# Substitutions in a nanobody against a Magnetospirillum STAS domain protein

The target was a STAS domain-containing protein from Magnetospirillum, and the sequence used may represent one domain of it. The site was a mostly helical surface with many hydrophobic side chains, bordered by glutamates and a glutamine.

Target sequence: MDGGIVICLTGRVDYAAVGSFTSIIETAQELSPKRLLVDMTQVSGIDSVGFGLMIMLREALPTAQIVLSGAEGVAKRLLGLFDASSLFEIRE

Starting nanobody (VHH, 121 residues): EVQLVESGGGLVQPGGSLRLSCAASGRTSGIFLMGWFRQAPGKGRELVASILVSDDQPYYPDSVEGRFTISRDNAKRMVYLQMNSLRAEDTAVYYCAALRLTRSRKPSFYWGQGTQVTVSS

Folding the sequences together gives this model.
Amino acid sequence: MDGGIVICLTGRVDYAAVGSFTSIIETAQELSPKRLLVDMTQVSGIDSVGFGLMIMLREALPTAQIVLSGAEGVAKRLLGLFDASSLFEIRE
Amino acid sequence: EVQLVESGGGLVQPGGSLRLSCAASGRTSGIFLMGWFRQAPGKGRELVASILVSDDQPYYPDSVEGRFTISRDNAKRMVYLQMNSLRAEDTAVYYCAALRLTRSRKPSFYWGQGTQVTVSS
């Protein structure tokens, strides 16, 4: 299918999110979307390990456009520190 | 830089088993996650297993149905994939992968070169 899919992240994107990212990657690879929107409006925090998991998602879907949307507060600041815009499209 | 070298691939009959190995060398301090992906002809690279270095907690997508087991030998800097009950659809190049935090705590992702697994019916 040509469409995009939306994934909603909740809570902390850190060490504890490895299982969730495993499931996200499996689903996304099965659907092979051209565009993946990652809704971060309910993300409460992110750390270096969590950003590493997001890089793994990027590597798993090398041809998809991955959009990070709705990050606020500390999460938004940390995405800036990691230069997330170099790997992802960033939206408010 | 991290180097990842896979071994153990080969030709096997359906229902058979193989054990893949991945040796990590170079700047291996800071590796926090290792895993295996596979790529069948005409498809993208599919995650099949990962393992957290801190506690050796494994993670598997539902598609492998308990047939694959990832494990690690910390002293030897090795990660393994035990593949049982192999099926034709498991035919792929299998890649070792690693996530590492640098001393500045920036994550980096590394791929191995791959090892071929062929399940012939």

Residues were numbered sequentially along each chain, not by an antibody convention. All structures were computed, and every statement about binding rested on a prediction for the interface rather than a measurement. Each candidate carried one substitution in the nanobody and was compared with the incumbent, the best design up to that point.

## The CDR loops over the helical face

The first candidate, p.Phe32Gln, ranked far worse than the starting design. In CDR1, Phe32 had rested against target Val49, whereas the glutamine variant could not be placed reliably on the target. A polar amide was probably a poor replacement for a ring lying on a hydrophobic side chain.

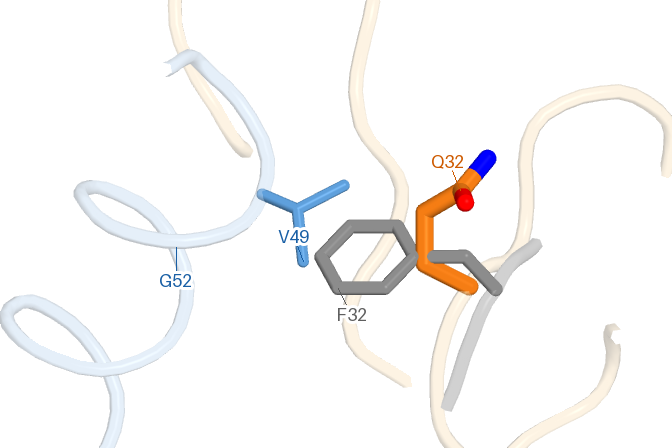
The p.Phe32Gln variant is overlaid on the earlier pose near target Val49 and Gly52, with the old side chain gray, the new one orange and target residues blue. Throughout, dashed lines are the polar contacts of just the one model drawn; the text follows the consensus of the predictions, so the two can differ.

With p.Pro107Gln, predicted affinity fell sharply. Pro107 in CDR3 had fitted against target Phe51, Gly52 and Ile55, and no dependable binding arrangement emerged without it. Proline offers a compact nonpolar surface and restricts the backbone, so a flexible, polar glutamine may have cost both the fit and the loop shape.

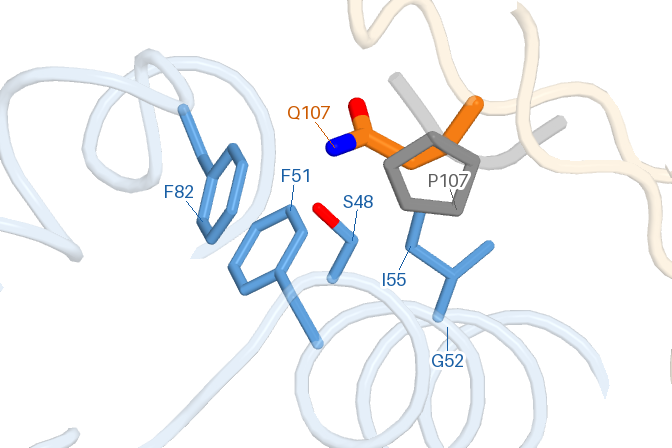
The p.Pro107Gln variant is overlaid on the earlier pose beside target Ser48, Phe51, Gly52, Ile55 and Phe82.

The CDR2 substitution p.Asp55Thr came out far behind in the prediction. Nanobody Asp55 had made no persistent contact with the target, yet the threonine variant's placement was uncertain. The contacts did not explain this result, although aspartates often stabilize turns and this one may have supported its loop.

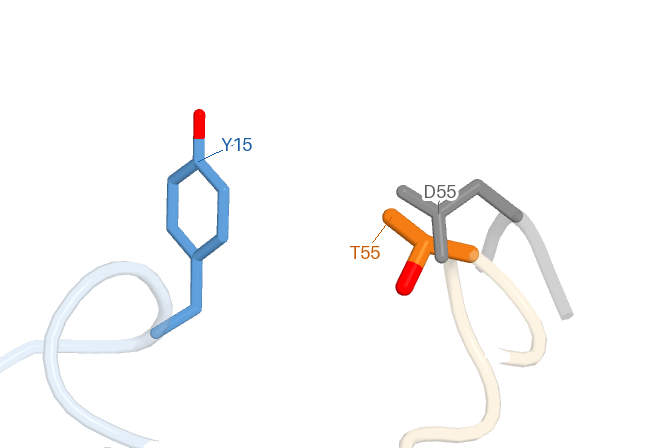
The p.Asp55Thr substitution is shown with target Tyr15.

Predicted affinity was also much lower for p.Leu33Met. Leu33 in CDR1 had touched target Val18 and Met56, and the methionine variant yielded no trustworthy complex. Because both residues are hydrophobic, the branched shape of leucine may have mattered more than nonpolar character alone.

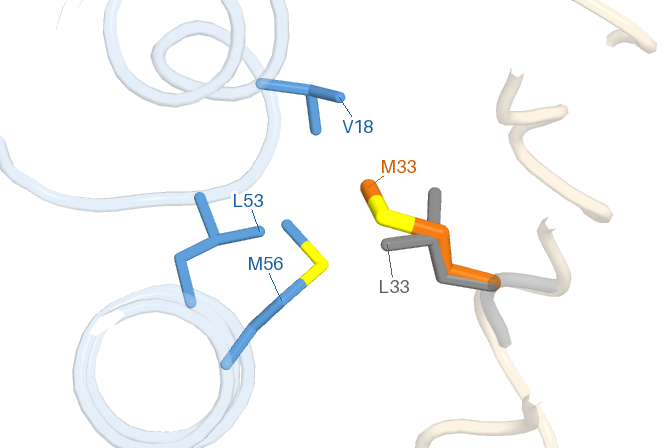
The p.Leu33Met variant is overlaid on the earlier pose with target Val18, Leu53 and Met56.

In CDR3, p.Leu101Phe produced a large decrease in predicted affinity. Leu101 had lain against target Ser48, but the model could not settle on a position for the phenylalanine variant. A larger, rigid ring may have been hard to accommodate there.

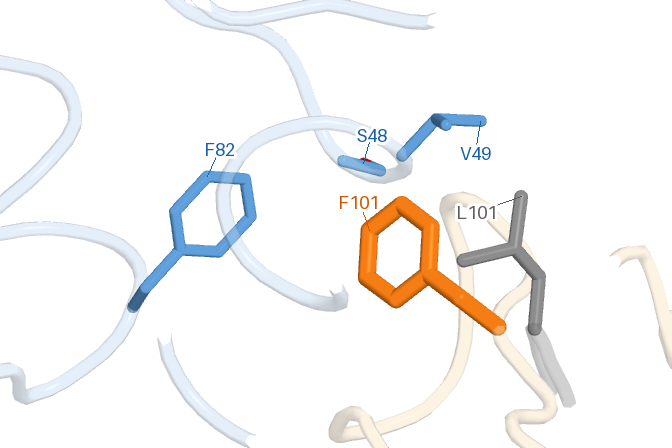
The p.Leu101Phe variant is overlaid on the earlier pose near target Ser48, Val49 and Phe82.

## CDR1 position 32 and CDR3 position 106

The p.Phe32Lys candidate ranked about level with the starting design, which remained the incumbent. The nanobody adopted a different pose, in which Lys32 lay against target Met56 and formed a salt bridge with Glu59, replacing the contact of Phe32 with Val49. Lysine suits such neighbors, having a hydrocarbon stem and a positive tip. The tie therefore seemed to reflect an alternative way of docking, and did not show that the Val49 contact tolerated a charge.

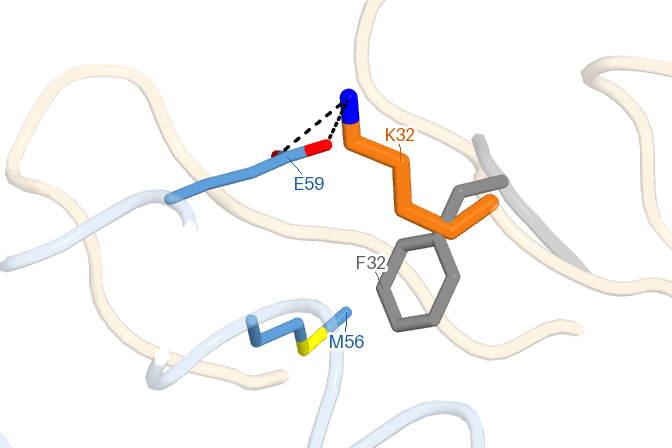
For p.Phe32Lys, the old binder is overlaid on the new pose beside target Met56 and Glu59.

Predicted affinity rose with p.Lys106Arg. Lys106 in CDR3 had not engaged the target consistently, whereas Arg106 donated hydrogen bonds to the backbone of target Leu81 and Phe82 and also lay against Phe82. The charge was unchanged, so the gain probably came from arginine's longer reach and flat guanidinium group, which suits both backbone carbonyls and aromatic neighbors. This candidate became the incumbent, and Arg106 was carried forward.

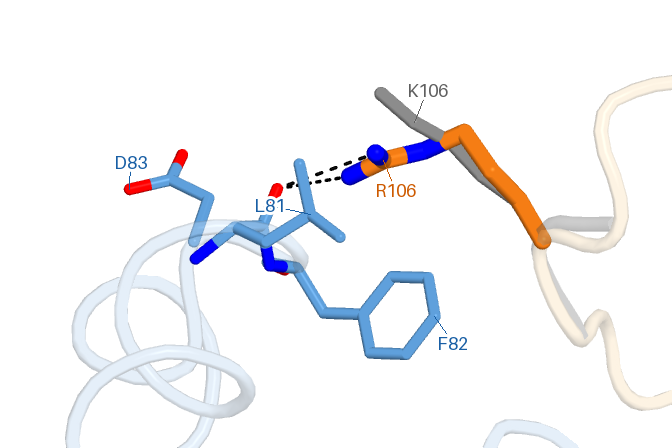
The p.Lys106Arg substitution is shown with target Leu81, Phe82 and Asp83.

On that background, p.Phe32Leu ranked far worse. The pose changed, and Leu32 kept neither the contact with target Val49 nor any other lasting one. Hydrophobicity alone was apparently insufficient. Taken together, the variants at this position suggested that the original pose favored the aromatic ring, with only lysine finding a comparable alternative.

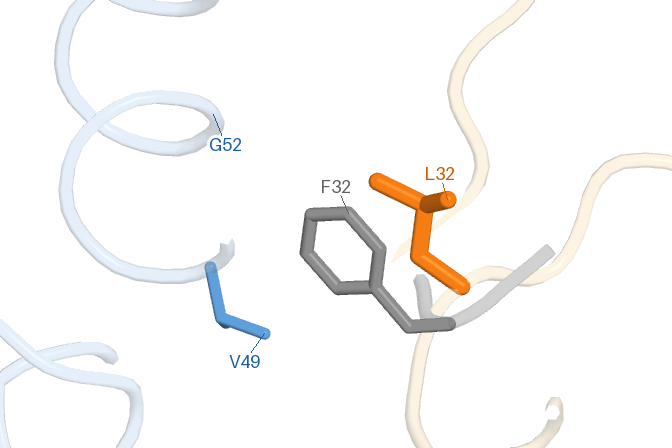
The p.Phe32Leu substitution is shown with target Val49 and Gly52.

## Nonpolar contacts of CDR2 and CDR3

Predicted affinity dropped steeply with p.Phe109Tyr. Phe109 in CDR3 had covered target Ile55, Met56 and Glu59, and the tyrosine variant had no reliable docked position. Since tyrosine differs only by a hydroxyl, that group may have lacked either room or a hydrogen-bonding partner.

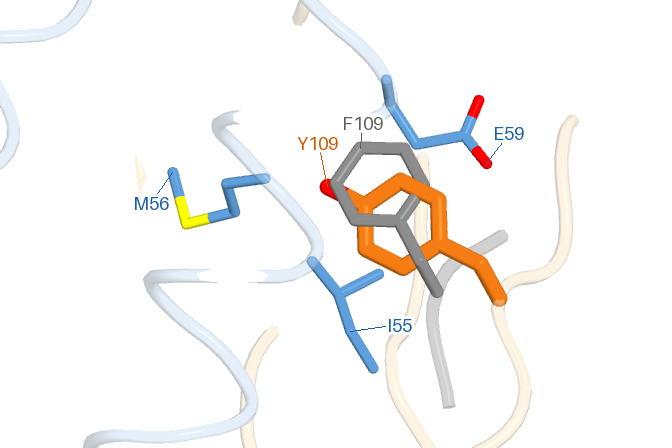
The p.Phe109Tyr substitution is shown with target Ile55, Met56 and Glu59.

The p.Tyr59Leu candidate finished well behind the incumbent in the prediction. Nanobody Tyr59, in CDR2, had lain over target Val18 and Gly19, and with leucine the arrangement of the complex became uncertain. Glycine leaves an open patch on a helix that a flat ring can cover, and a shorter, branched side chain probably did so less well.

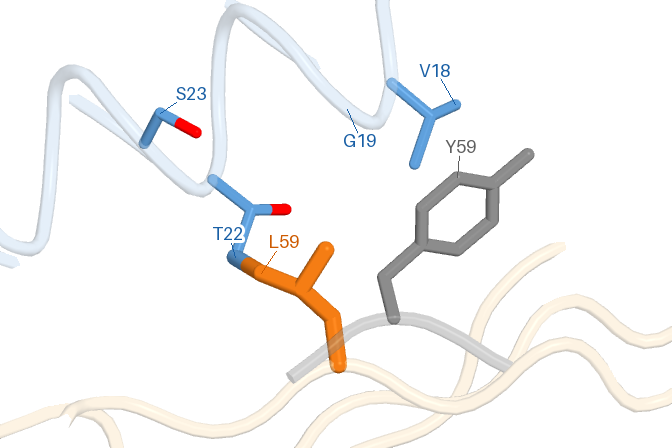
The p.Tyr59Leu substitution is shown with target Val18, Gly19, Thr22 and Ser23.

For p.Phe109Leu, predicted affinity was far lower. Leu109 still reached target Ile55 and Glu59 but lost Met56, and the hydrogen bond from framework Trp111 to target Glu59 also disappeared. The smaller side chain appeared to underfill the space and to unsettle a neighboring interaction.

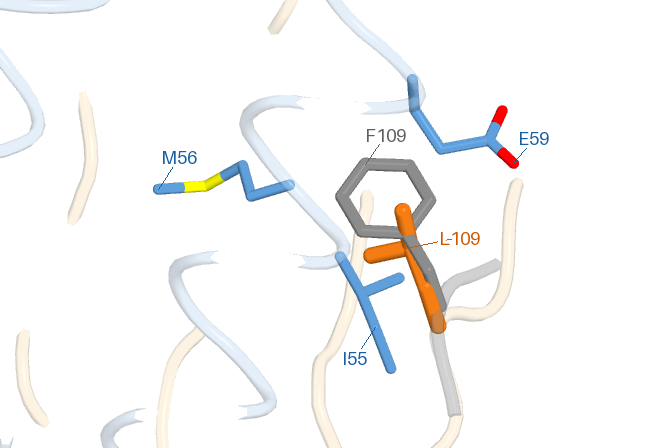
The p.Phe109Leu substitution is shown with target Ile55, Met56 and Glu59.

Elsewhere in CDR3, p.Leu99Thr caused a large fall in predicted affinity. In the incumbent, Leu99 had sat against target Gly52 and Met56, while the threonine variant could not be positioned with confidence. Being shorter and more polar, threonine probably left this hydrophobic part of the helix poorly covered.

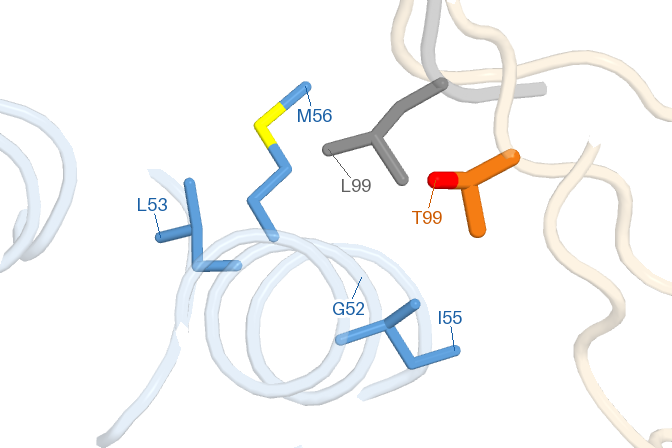
The p.Leu99Thr substitution is shown with target Gly52, Leu53, Ile55 and Met56.

The p.Phe109Val candidate likewise ranked much worse. No dependable complex was obtained, so it was unclear whether valine retained any of the contacts with target Ile55, Met56 and Glu59. With tyrosine, leucine and valine all far behind, the position appeared to favor a full-sized ring without a polar addition.

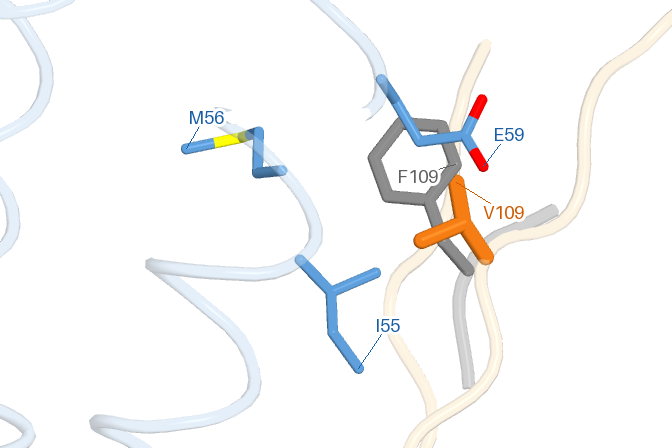
The p.Phe109Val variant is overlaid on the earlier pose with target Ile55, Met56 and Glu59.

## CDR3 positions 101 to 105

The p.Thr102Ser candidate came out ahead in the prediction. Neither threonine nor serine touched the target consistently, so the contacts offered no explanation. Removing a methyl group while keeping the hydroxyl may have eased the conformation of CDR3. The design carrying both Ser102 and Arg106 became the incumbent.

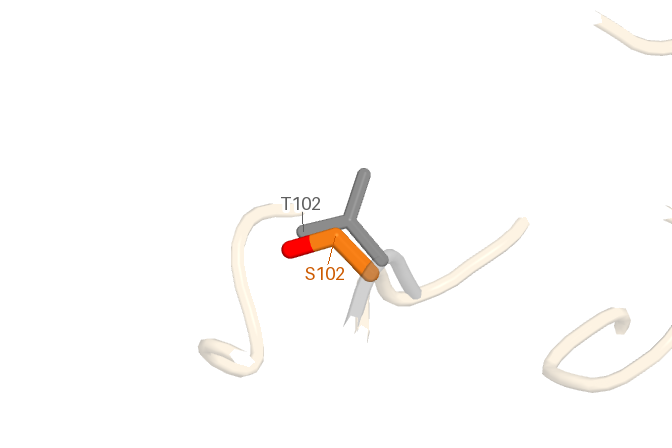
The p.Thr102Ser substitution is shown, with no target residue near enough to be drawn.

When p.Leu101Phe was introduced into this incumbent, predicted affinity decreased greatly. Phe101 touched target Ser48 as leucine had, but the pose shifted. Leu99 lost its contact with target Met56, the backbone of Arg105 lost its hydrogen bond to target Ser48, and Arg106 no longer bonded to the backbone of target Leu81. The ring seemed to keep its local contact by displacing the surrounding loop, consistent with its poor ranking in the starting design.

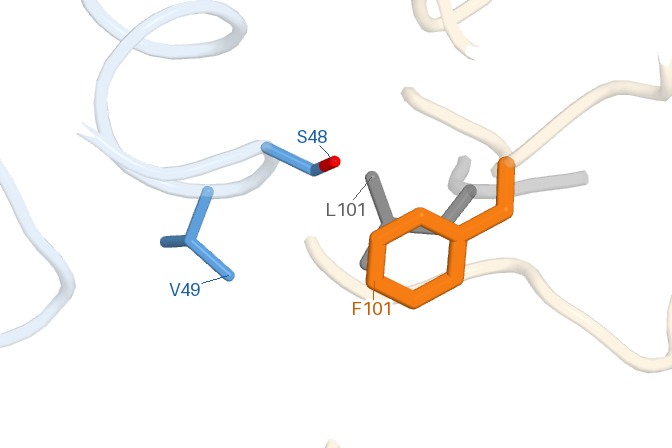
The p.Leu101Phe substitution is shown with target Ser48 and Val49.

The p.Arg105Tyr candidate ranked far below the incumbent. Arg105 had hydrogen-bonded through its backbone to target Ser48, whereas Tyr105 made no stable contact, and Arg106 no longer lay against target Phe82. Tyrosine has the same backbone groups, so the loss suggested that the side chain influenced how the loop was presented.

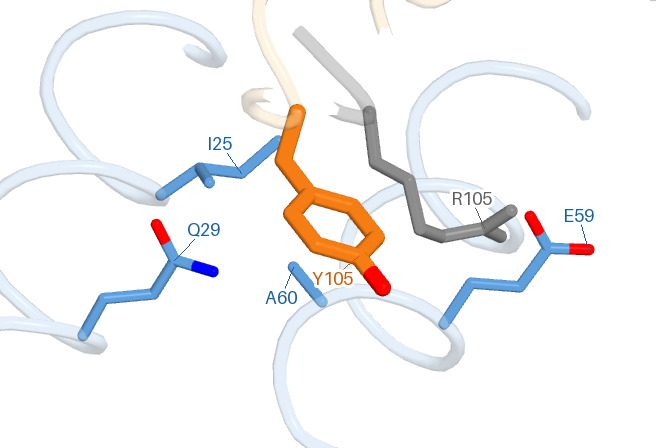
For p.Arg105Tyr, the old binder is overlaid on the new pose, with target Ile25, Gln29, Glu59 and Ala60 drawn.

## The whole interface

The best design was p.Thr102Ser + p.Lys106Arg. It ranked far better than the starting nanobody, and its interface was predicted with confidence.

Final nanobody: EVQLVESGGGLVQPGGSLRLSCAASGRTSGIFLMGWFRQAPGKGRELVASILVSDDQPYYPDSVEGRFTISRDNAKRMVYLQMNSLRAEDTAVYYCAALRLSRSRRPSFYWGQGTQVTVSS

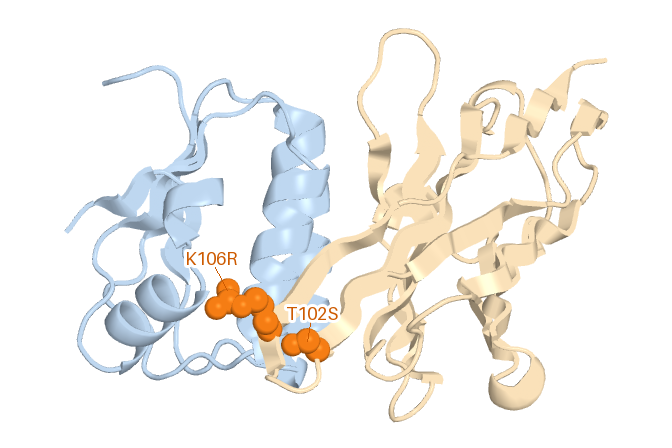
The final complex is shown with the target pale blue, the nanobody pale orange and the side chains of Ser102 and Arg106 as orange spheres.

The predictions favored a closely fitted nonpolar surface over the target helix running from Ser48 to Ala60. In the final model, nanobody Leu99 covered target Gly52, Leu53 and Met56, while Pro107 met Phe51, Gly52, Ile55 and the nearby Phe82. Leucine was preferred at position 33, between target Val18 and Met56, and at position 101, beside target Ser48. Aromatic rings were favored at Phe32 against target Val49, at Tyr59 over target Val18 and Gly19, and at Phe109 against target Met56 and Glu59.

At the edge of this surface, the predictions favored arginine at position 106, which in the final model bonded to the backbone of target Leu81 and lay against Phe82. They also favored keeping Arg105, whose backbone bonded to target Ser48, and placing a small serine at position 102.

Other contacts were present but untested. Nanobody Phe37 met target Met56 and Ala60, Leu47 met Thr22 and Ile25, Leu52 met Val18, and Pro61 met Thr22 and Glu26. The framework also formed hydrogen bonds, from Trp111 to target Glu59, from the backbones of Arg45 and Leu47 to Gln29, and from those of Asp62 and Ser63 to Glu26, although Asp62 brought a like charge close to that glutamate.

The predictions disfavored shrinking the aromatic side chains, adding polar groups at positions 99, 107 or 109, enlarging Leu101, exchanging Leu33 for methionine, and replacing Asp55 with threonine despite its lack of direct contacts. Overall, they favored preserving the shape of the hydrophobic contacts and making conservative changes in CDR3 at their margin.